Side-Chain Chemistry at a Nanobody–Recombinase Interface

The target is a tyrosine-type recombinase/integrase from Pseudomonadota, a family of enzymes that cut and rejoin DNA; the sequence may be one domain of it. The binder is a nanobody. The site poses a mixed chemical problem: greasy side chains lie among acids and bases, so a binder must bury nonpolar surface without stranding charge. Structures and outcomes alike are computed: what follows reports predicted shifts in binding, and none has been measured.

Target sequence: MFNHIWNTAREWGYTNSISPSTGVKKYKVQYRDIYVEDYILDKIYECASDDMKDIIDVAYLLGQRPIDVVKIHSTHIYDGLLHITQQKTGKKIRFEVIGRLSEIIKRRITEEKQWLFVNKWGRKLERRSLTDYFKETRKAAMEKYPELADEIAVVQMRDLRAKTATDISLKVDDQLARKQLGHSSSKTTQIYIRKDKPIKPIK

Starting nanobody sequence: QVQLVESGGGLVQAGGSLRLSCAASGFLSRISYMAWYRQAPGKEREWVAAIYLYLGITKYADSVKGRFTISRDNAKNTVYLQMNSLKPEDTAVYYCYVGNSDGYWGQGTQVTVSA

Predicted complex (target, then binder):
């Protein structure tokens, strides 16, 4: 029941046609309810350029919104940490520069002051351009795997944040997922949890 | 594909210490969770400790809190489990796990704690 209502509103977007008040109707924000399975993400990733692969990995591993991923700059990386200030909320989060993130940073950052992701002219990659590149990658995957095309076609960059939250919730707990996404409330994190939990690791 | 090799198991007296290692090889592009599990004879496999890499957060089962420490070599794809103040009930095969949604298991290393 609730998921159906939320999905319908998300497909139509958020609307607030009337001030909140007693007796006057207001529309709840509909949230997207798509979980990207690993086998689907793997097909998209296979068709991705090297640049798009790096972007997908950073977006998934950090659980950050596309606008915050394209804002990553070399000056945000110090003391072994990547410092992100979320554009939407102002929330500050720090990530250890290790593993795949470290590899990407070392390979791409070659100057003292540089954006992590750049367009073909060497300028900051804009969120709209990232979205367009992802759509092109998705289209290539749909053409290569027509049997999966319907499942691939619904995937958007923002779904990687929900995948991160869901995967953490399934492995560890919802509080860690909340911290990864930079939420102040567990209710906000639940919006991004998109699978029923199996048996979880014991506390 | 990813391969995991555990080492560091063995026989130790109660009160002793062991350090387990798990070396991961292969492509690890979307790995953010590493953990240790154990399975005692006749029992189900149980979670012991985990590290979430990018936030640097560790979690422990109540039965091992204060005695075990999970850690990672920042330069390598290697995770460790330092086990102190070992008890006979810690006797088990210890398994390394790395992954996100789907994951990879090692073959296990035996830890035996004698009274």
């Amino acid at each position: 029941m609730f998921n159906h209502i939320w999905n319908t509103a998300r497909e139509w977007g958020y609307t607030n046609s009337i001030s909140p008040s007693t007796g006057v109707k207001k529309y709840k924000v509909q949230y997207r309810d798509i979980y990207v399975e690993d086998y689907i993400l793997d097909k998209i990733y296979e068709c991705a350029s090297d640049d798009m692969k790096d972007i997908i990995d950073v977006a998934y591993l950090l659980g950050q919104r596309p606008i915050d991923v394209v804002k990553i700059h070399s000056t945000h990386i110090y003391d072994g940490l990547l410092h992100i200030t979320q554009q939407k909320t102002g929330k500050k989060i720090r990530f250890e520069v290790i593993g795949r993130l470290s590899e990407i940073i070392k390979r791409r950052i070659t100057e003292e002051k540089q954006w992590l992701f750049v367009n073909k002219w060497g300028r900051k990659l804009e969120r709209r351009s990232l979205t367009d590149y992802f759509k092109e990658t998705r289209k290539a995957a749909m053409e290569k795997y027509p049997e999966l095309a319907d499942e691939i076609a619904v995937v958007q960059m923002r779904d990687l944040r929900a995948k991160t939250a869901t995967d953490i919730s399934l492995k560890v707990d919802d509080q860690l997922a909340r911290k990864q996404l930079g939420h102040s409330s567990s209710k906000t994190t639940q919006i991004y949890i998109r699978k029923d939990k199996p048996i979880k690791p014991i506390k | 594909q990813v391969q995991l090799v555990e080492s560091g198991g063995g026989l130790v007296q109660a009160g002793g210490s062991l350090r387990l290692s798990c070396a991961a090889s292969g492509f690890l592009s979307r790995i953010s969770y590493m953990a240790w599990y154990r399975q005692a004879p006749g029992k189900e496999r149980e979670w012991v400790a985990a590290i979430y890499l990018y936030l640097g957060i560790t979690k422990y089962a109540d039965s091992v809190k204060g005695r075990f420490t999970i850690s990672r070599d920042n330069a390598k794809n290697t995770v460790y489990l330092q086990m102190n103040s070992l008890k006979p009930e810690d006797t088990a095969v210890y398994y390394c796990y790395v992954g996100n949604s789907d994951g990879y298991w090692g073959q296990g290393t035996q830890v035996t704690v004698s009274a």

Residues are numbered sequentially along each chain. On the target, Leu61, Leu62, Phe95, Ile98, Ile168 and Leu176 supply nonpolar surface, Asp38, Asp42, Asp57 and Asp173 negative charge, and Arg100, Lys171 and Lys179 positive charge. The starting nanobody is the first working design.

1. After Ser29Val, the binder is predicted to hold the target far more loosely than the working design does, which stays as it was. Ser29, in CDR1, only grazes target Tyr45, Asp57, Leu61 and Arg100. The valine cannot be placed reliably; a plausible reason for the loss is that a nonpolar side chain suits the charged Asp57 and Arg100 poorly.

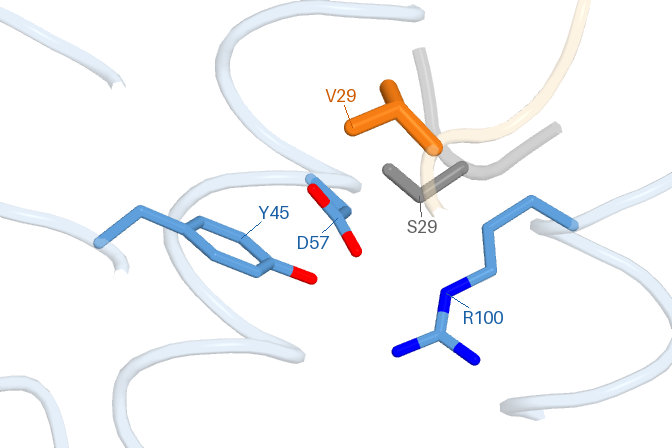
Ser29Val laid onto the earlier design's pose, with the old side chain gray, the new one orange and target Tyr45, Asp57 and Arg100 blue. Dashes in these pictures mark polar contacts in a single prediction; a bond that most other predictions lack is treated as absent in the text.

2. The Leu55Asp variant is predicted to lose a great deal of affinity, and the working design is kept. Leu55, in CDR2, rests against target Phe95, Lys179 and Gln180. No dependable position emerges for the aspartate, but a charged group is probably a poor partner for the aromatic face of Phe95.

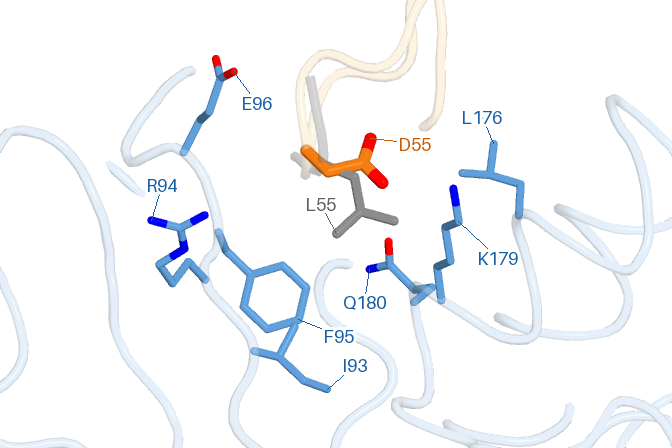
Leu55Asp laid onto the earlier design's pose, near target Phe95, Lys179 and Gln180.

3. For Leu55His, the predicted binding call is strongly weakened relative to the working design, which remains in place. The histidine still touches target Phe95 and Gln180, adds Leu176 and hydrogen-bonds to Gln180, but gives up Lys179, while binder Tyr54 loses Leu62. The new hydrogen bond apparently does not repay the replacement of a fully nonpolar side chain by a polar one.

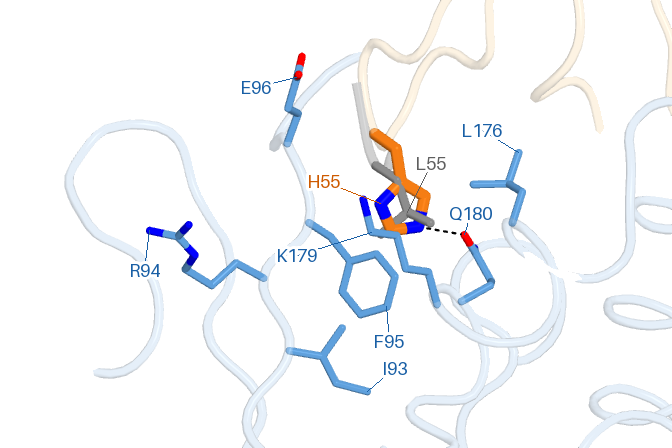
Leu55His beside target Phe95, Leu176, Lys179 and Gln180.

4. The Arg30Pro change seems, by prediction, to hurt badly, and is not carried forward. Arg30, in CDR1, packs against target Leu41 and Tyr60 and forms a salt bridge with Asp42. Proline has no reliable modelled placement here; being uncharged, it cannot replace that salt bridge, which probably accounts for part of the loss.

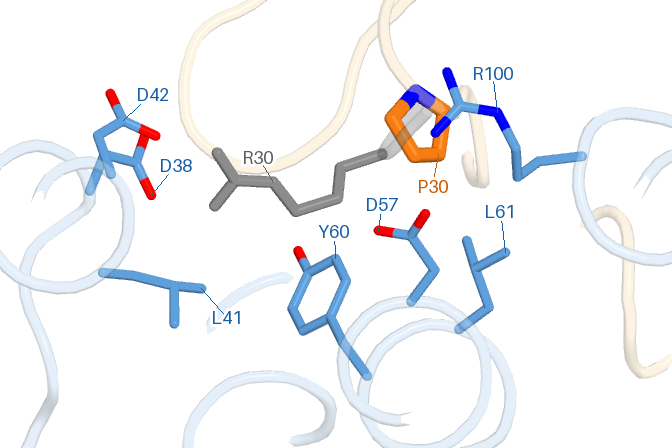
Arg30Pro near target Leu41, Asp42, Asp57 and Tyr60.

5. Introducing Ser29Gly + Gly56Ser + Asn100Lys into the binder is predicted to decrease its affinity greatly, so the working design stands. Ser29 (CDR1) and Gly56 (CDR2) make only marginal contact, the latter with target Glu96, whereas Asn100 (CDR3) packs on Tyr60. None of the three new residues is placed dependably. The added lysine may be unwelcome near the like-charged Lys171, but the edits cannot be separated.

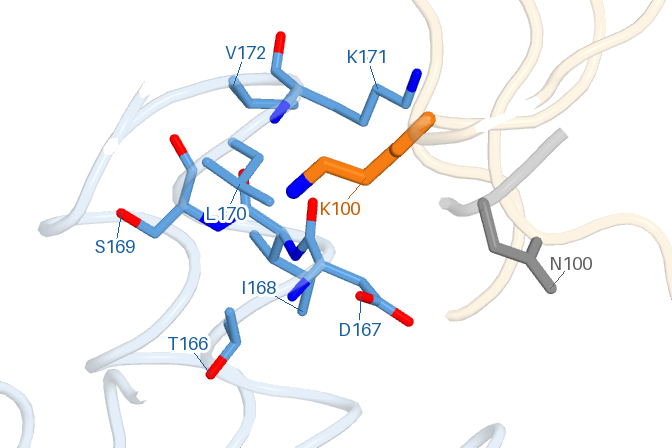
Asn100Lys laid onto the earlier design's pose, near target Asp167, Ile168 and Lys171.

6. After Ser29Asn + Tyr54Asp + Gly56His, the binder is predicted to hold on far more loosely than the working design, which is retained. Of the three, Tyr54 in CDR2 has the most to lose: it packs on target Leu61, Leu62, Ile98 and Leu101, pairs backbone to backbone with Glu96, and hydrogen-bonds through its side chain to the backbone of Arg100. The replacements lack a trustworthy pose. An acid among these leucines, close to Glu96, is a likely contributor, though not an isolated one.

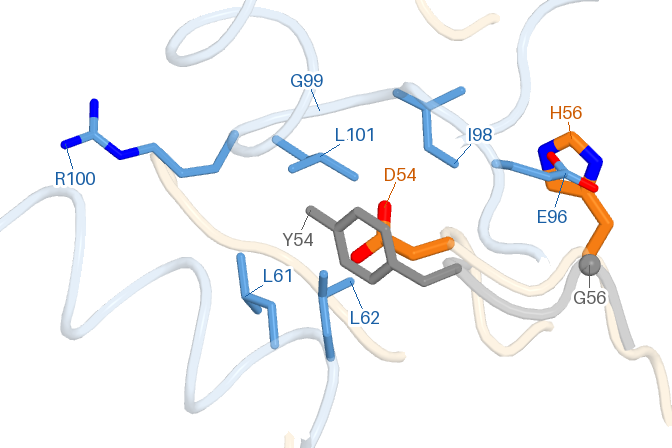
Tyr54Asp and Gly56His laid onto the earlier design's pose, near target Leu61, Leu62, Glu96 and Ile98.

7. The Ser29Trp + Arg30His variant is predicted to lose affinity, and the working design does not change. The binder settles in a different pose. Trp29 finds no lasting contact, while His30 packs on target Leu41, Asp42 and Tyr45 but lacks the former arginine's contact with Tyr60 and its salt bridge with Asp42. Weaker charge pairing may matter, although the shifted pose blurs the comparison.

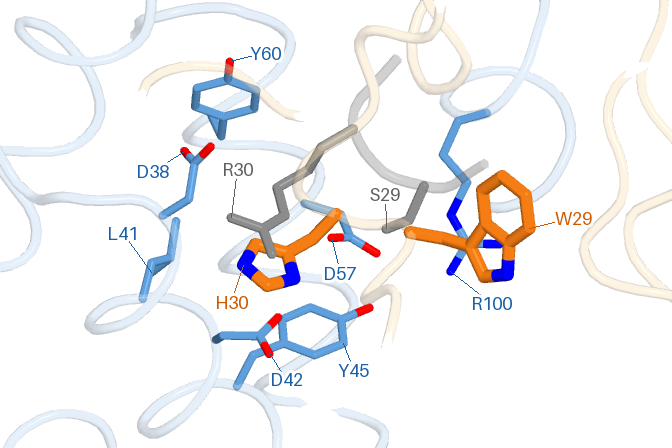
Ser29Trp and Arg30His near target Leu41, Asp42, Tyr45 and Tyr60.

8. For Leu53Val + Leu55His, the predicted binding call is strongly weakened relative to the working design, which is kept. Both positions lie in CDR2, Leu53 against target Ile98 and Leu55 against Phe95, Lys179 and Gln180. Neither new side chain is placed with confidence. His55 alone is already predicted to be costly, so the share owed to Val53 remains unknown.

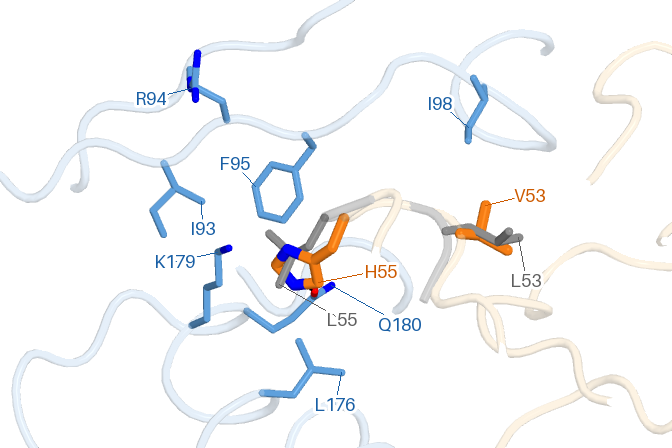
Leu53Val and Leu55His near target Phe95, Ile98, Lys179 and Gln180.

9. The Ile57Val + Asn100Thr + Asp102Pro change seems, by prediction, to help, and all three edits enter the working design. Val57, in CDR2, no longer holds target Leu176 steadily. In CDR3, Thr100 exchanges Tyr60 for Asp167 and Lys171, and Pro102 packs on Asp38, where Asp102 had offered a backbone hydrogen bond but also a like charge. Elsewhere, Phe27 gains Tyr45 and Ser29 gains Arg100, while Tyr33 loses Lys171. Relief of the repulsion between acids is a reasonable explanation, but no single edit can claim the gain.

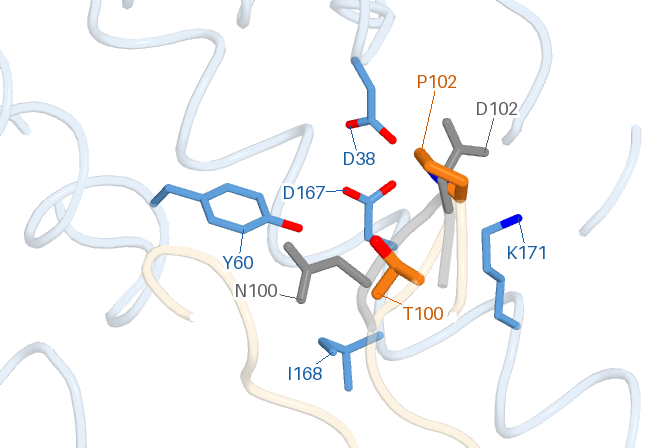
Asn100Thr and Asp102Pro near target Asp38, Tyr60, Asp167 and Lys171.

10. Introducing Tyr52Leu into the binder is predicted to increase its affinity, and the edit is carried forward. Tyr52, in CDR2, packs only on target Ile168 in the preceding design; Leu52 packs on Ile168, Leu176 and Gln180. Tyr33 also gains packing on Ile168 and Lys171 and a hydrogen bond to the backbone of Asp167, while Thr100 gives up Asp167 and Lys171. The likely reason is that a compact nonpolar side chain matches Ile168 and Leu176 better.

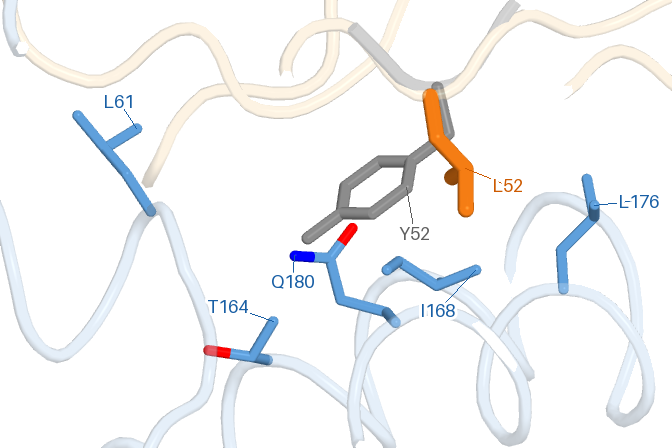
Tyr52Leu near target Ile168, Leu176 and Gln180.

11. After Ile31Val + Leu55Phe + Tyr97Phe, the binder is predicted to hold on more loosely than the working design, which is unaltered. Val31 (CDR1) grazes target Leu61 as isoleucine did, and Phe97 (CDR3) still packs on Lys171. Phe55 keeps Phe95 but loses Gln180; nearby, Leu52 also loses Gln180, and Tyr33 loses Ile168 and its hydrogen bond to Asp167. The bulkier ring at position 55 may fit less well, though the combination leaves this unproven.

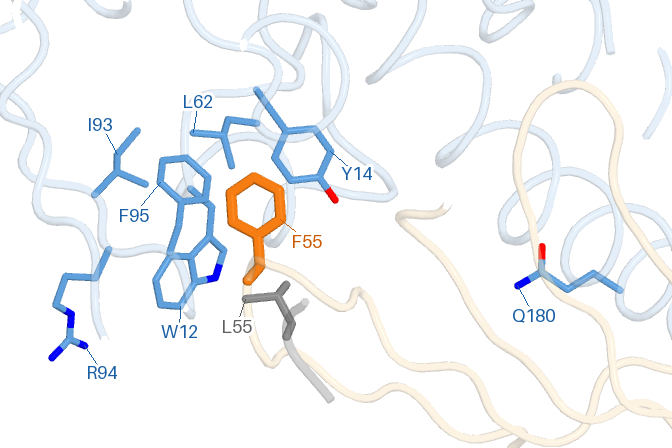
Leu55Phe near target Leu62, Phe95 and Gln180.

12. The Ser32Leu + Leu53Ile variant is predicted to gain affinity, and both edits join the working design. Ser32, in CDR1, touches only target Leu61; Leu32 packs on Tyr60, Leu61, Thr164 and Ile168. Ile53 packs on Ile98, which leucine had come to touch only lightly. Arg30 meanwhile loses its salt bridge with Asp42. Added nonpolar burial probably outweighs that loss, with credit shared between the two edits.

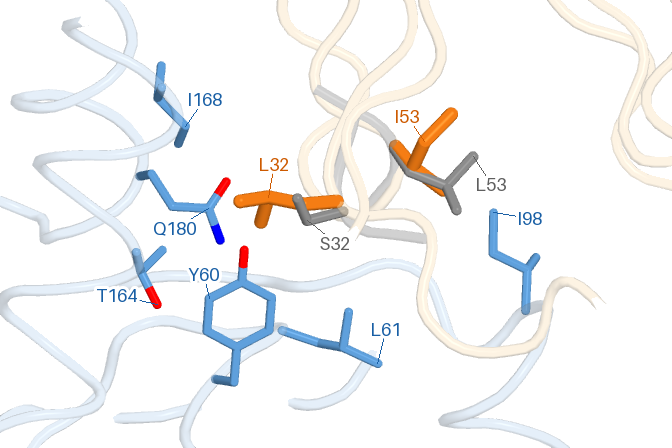
Ser32Leu and Leu53Ile near target Tyr60, Leu61, Ile98 and Ile168.

13. For Tyr33Val + Lys59Gln + Thr100Tyr, the predicted binding call is weakened relative to the working design, which persists. Val33 (CDR1) retains only target Val172, losing Ile168, Lys171 and the hydrogen bond to the backbone of Asp167. Gln59 (CDR2) keeps Leu176 but not Asp173 or its salt bridge. Tyr100 (CDR3) gains Asp167 and Lys171, and Arg30 exchanges a salt bridge with Asp57 for one with Asp42. The lost polar and charged partnerships plausibly outweigh these gains.

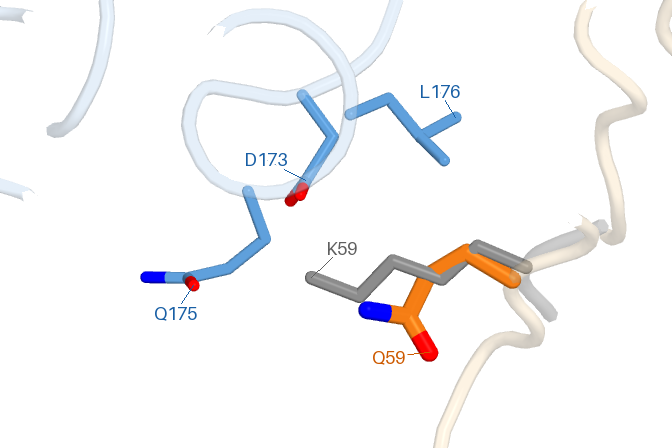
Lys59Gln near target Asp173 and Leu176.

14. The Tyr54Phe change seems, by prediction, to do almost nothing, and the working design keeps its tyrosine. Phe54 preserves the packing on target Leu61, Leu62, Phe95, Ile98 and Leu101 and the backbone pairing with Glu96. It loses the side-chain hydrogen bond to the backbone of Arg100, and Arg30 loses its salt bridge with Asp57. The retained aromatic packing probably matters more than the hydroxyl.

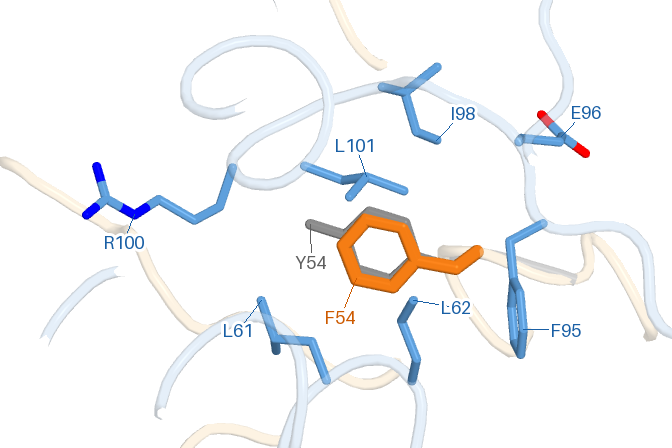
Tyr54Phe near target Leu61, Leu62, Phe95, Ile98 and Arg100.

15. Introducing Leu55Val + Thr100Val into the binder is predicted to decrease its affinity greatly, and the working design is retained. Val55 still packs on target Phe95 and Gln180, and Val100 gains Asp167. Arg30 again moves from Asp57 to Asp42, while Leu32 loses Thr164 and Tyr33 loses Ile168. Valine's smaller size may leave position 55 underfilled, but the contacts do not explain so large a drop.

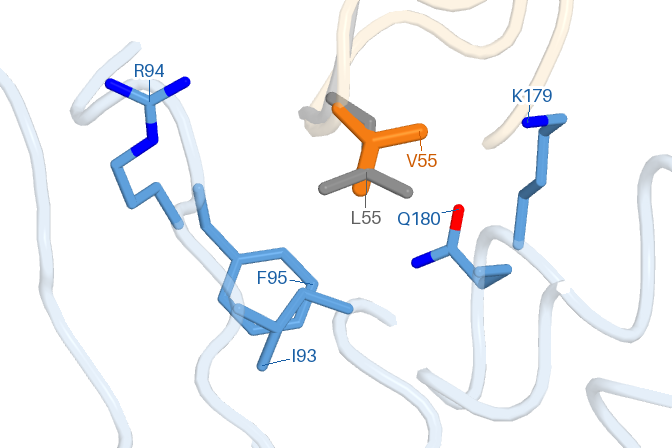
Leu55Val near target Phe95, Lys179 and Gln180.

16. After Ala50Tyr + Leu55Ile + Tyr97Glu, the binder is predicted to hold on more loosely than the working design, so none of these edits is adopted. The edited positions look well occupied: Tyr50 (CDR2) keeps target Val172 and hydrogen-bonds to the backbone of Lys171, Ile55 packs on Phe95, Lys179 and Gln180, and Glu97 forms a salt bridge with Lys171. Yet Tyr33 loses Ile168, and framework Tyr37 loses its hydrogen bond to the backbone of Lys171. The bulk of Tyr50 may disturb its surroundings, but the contacts settle nothing.

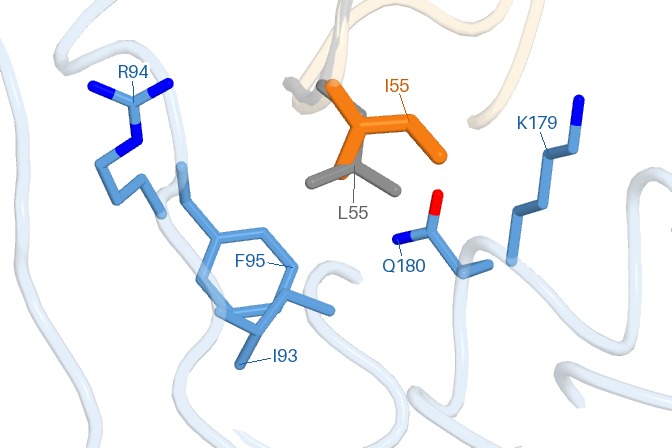
Leu55Ile near target Phe95, Lys179 and Gln180.

The best design overall is therefore the one reached with Ser32Leu + Leu53Ile, which also carries Tyr52Leu, Ile57Val, Asn100Thr and Asp102Pro. It is predicted to bind far better than the starting nanobody.

Final nanobody sequence: QVQLVESGGGLVQAGGSLRLSCAASGFLSRILYMAWYRQAPGKEREWVAAILIYLGVTKYADSVKGRFTISRDNAKNTVYLQMNSLKPEDTAVYYCYVGTSPGYWGQGTQVTVSA

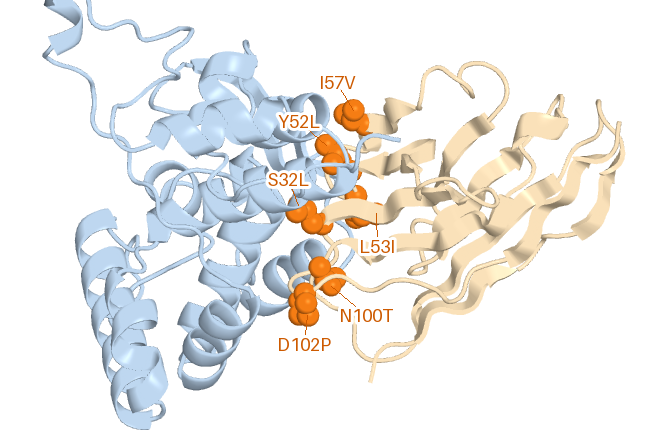
The whole final complex, with the target pale blue, the binder pale orange and the side chains that differ from the start shown as orange spheres.

What this target wants, as far as the predictions show, is a nonpolar core with charge placed carefully around it. In CDR2, they favor leucine at position 55, against Phe95 and Gln180: aspartate and histidine each fail alone, while phenylalanine, valine and isoleucine fail only in combinations. Position 54 needs a large aromatic side chain among Leu61, Leu62, Ile98 and Leu101, and phenylalanine serves about as well as tyrosine. Leucine at 52 is favored on its own evidence; Leu32 and Ile53 are favored as a pair.

Around this core, the predictions favor arginine at 30, facing Asp42 or Asp57, and, less certainly, lysine at 59 facing Asp173 and tyrosine at 33 reaching the backbone of Asp167. Serine at 29 is best left alone. Near Asp38, a proline at 102 seems preferable to another acid, although it arrived with two other edits. Threonine at 100 belongs to the best design, but its own contribution is unresolved, as are those of Ala50 and Tyr97. Above all, the predictions advise against putting acids into the nonpolar core, and against judging an edit by its own new contacts alone.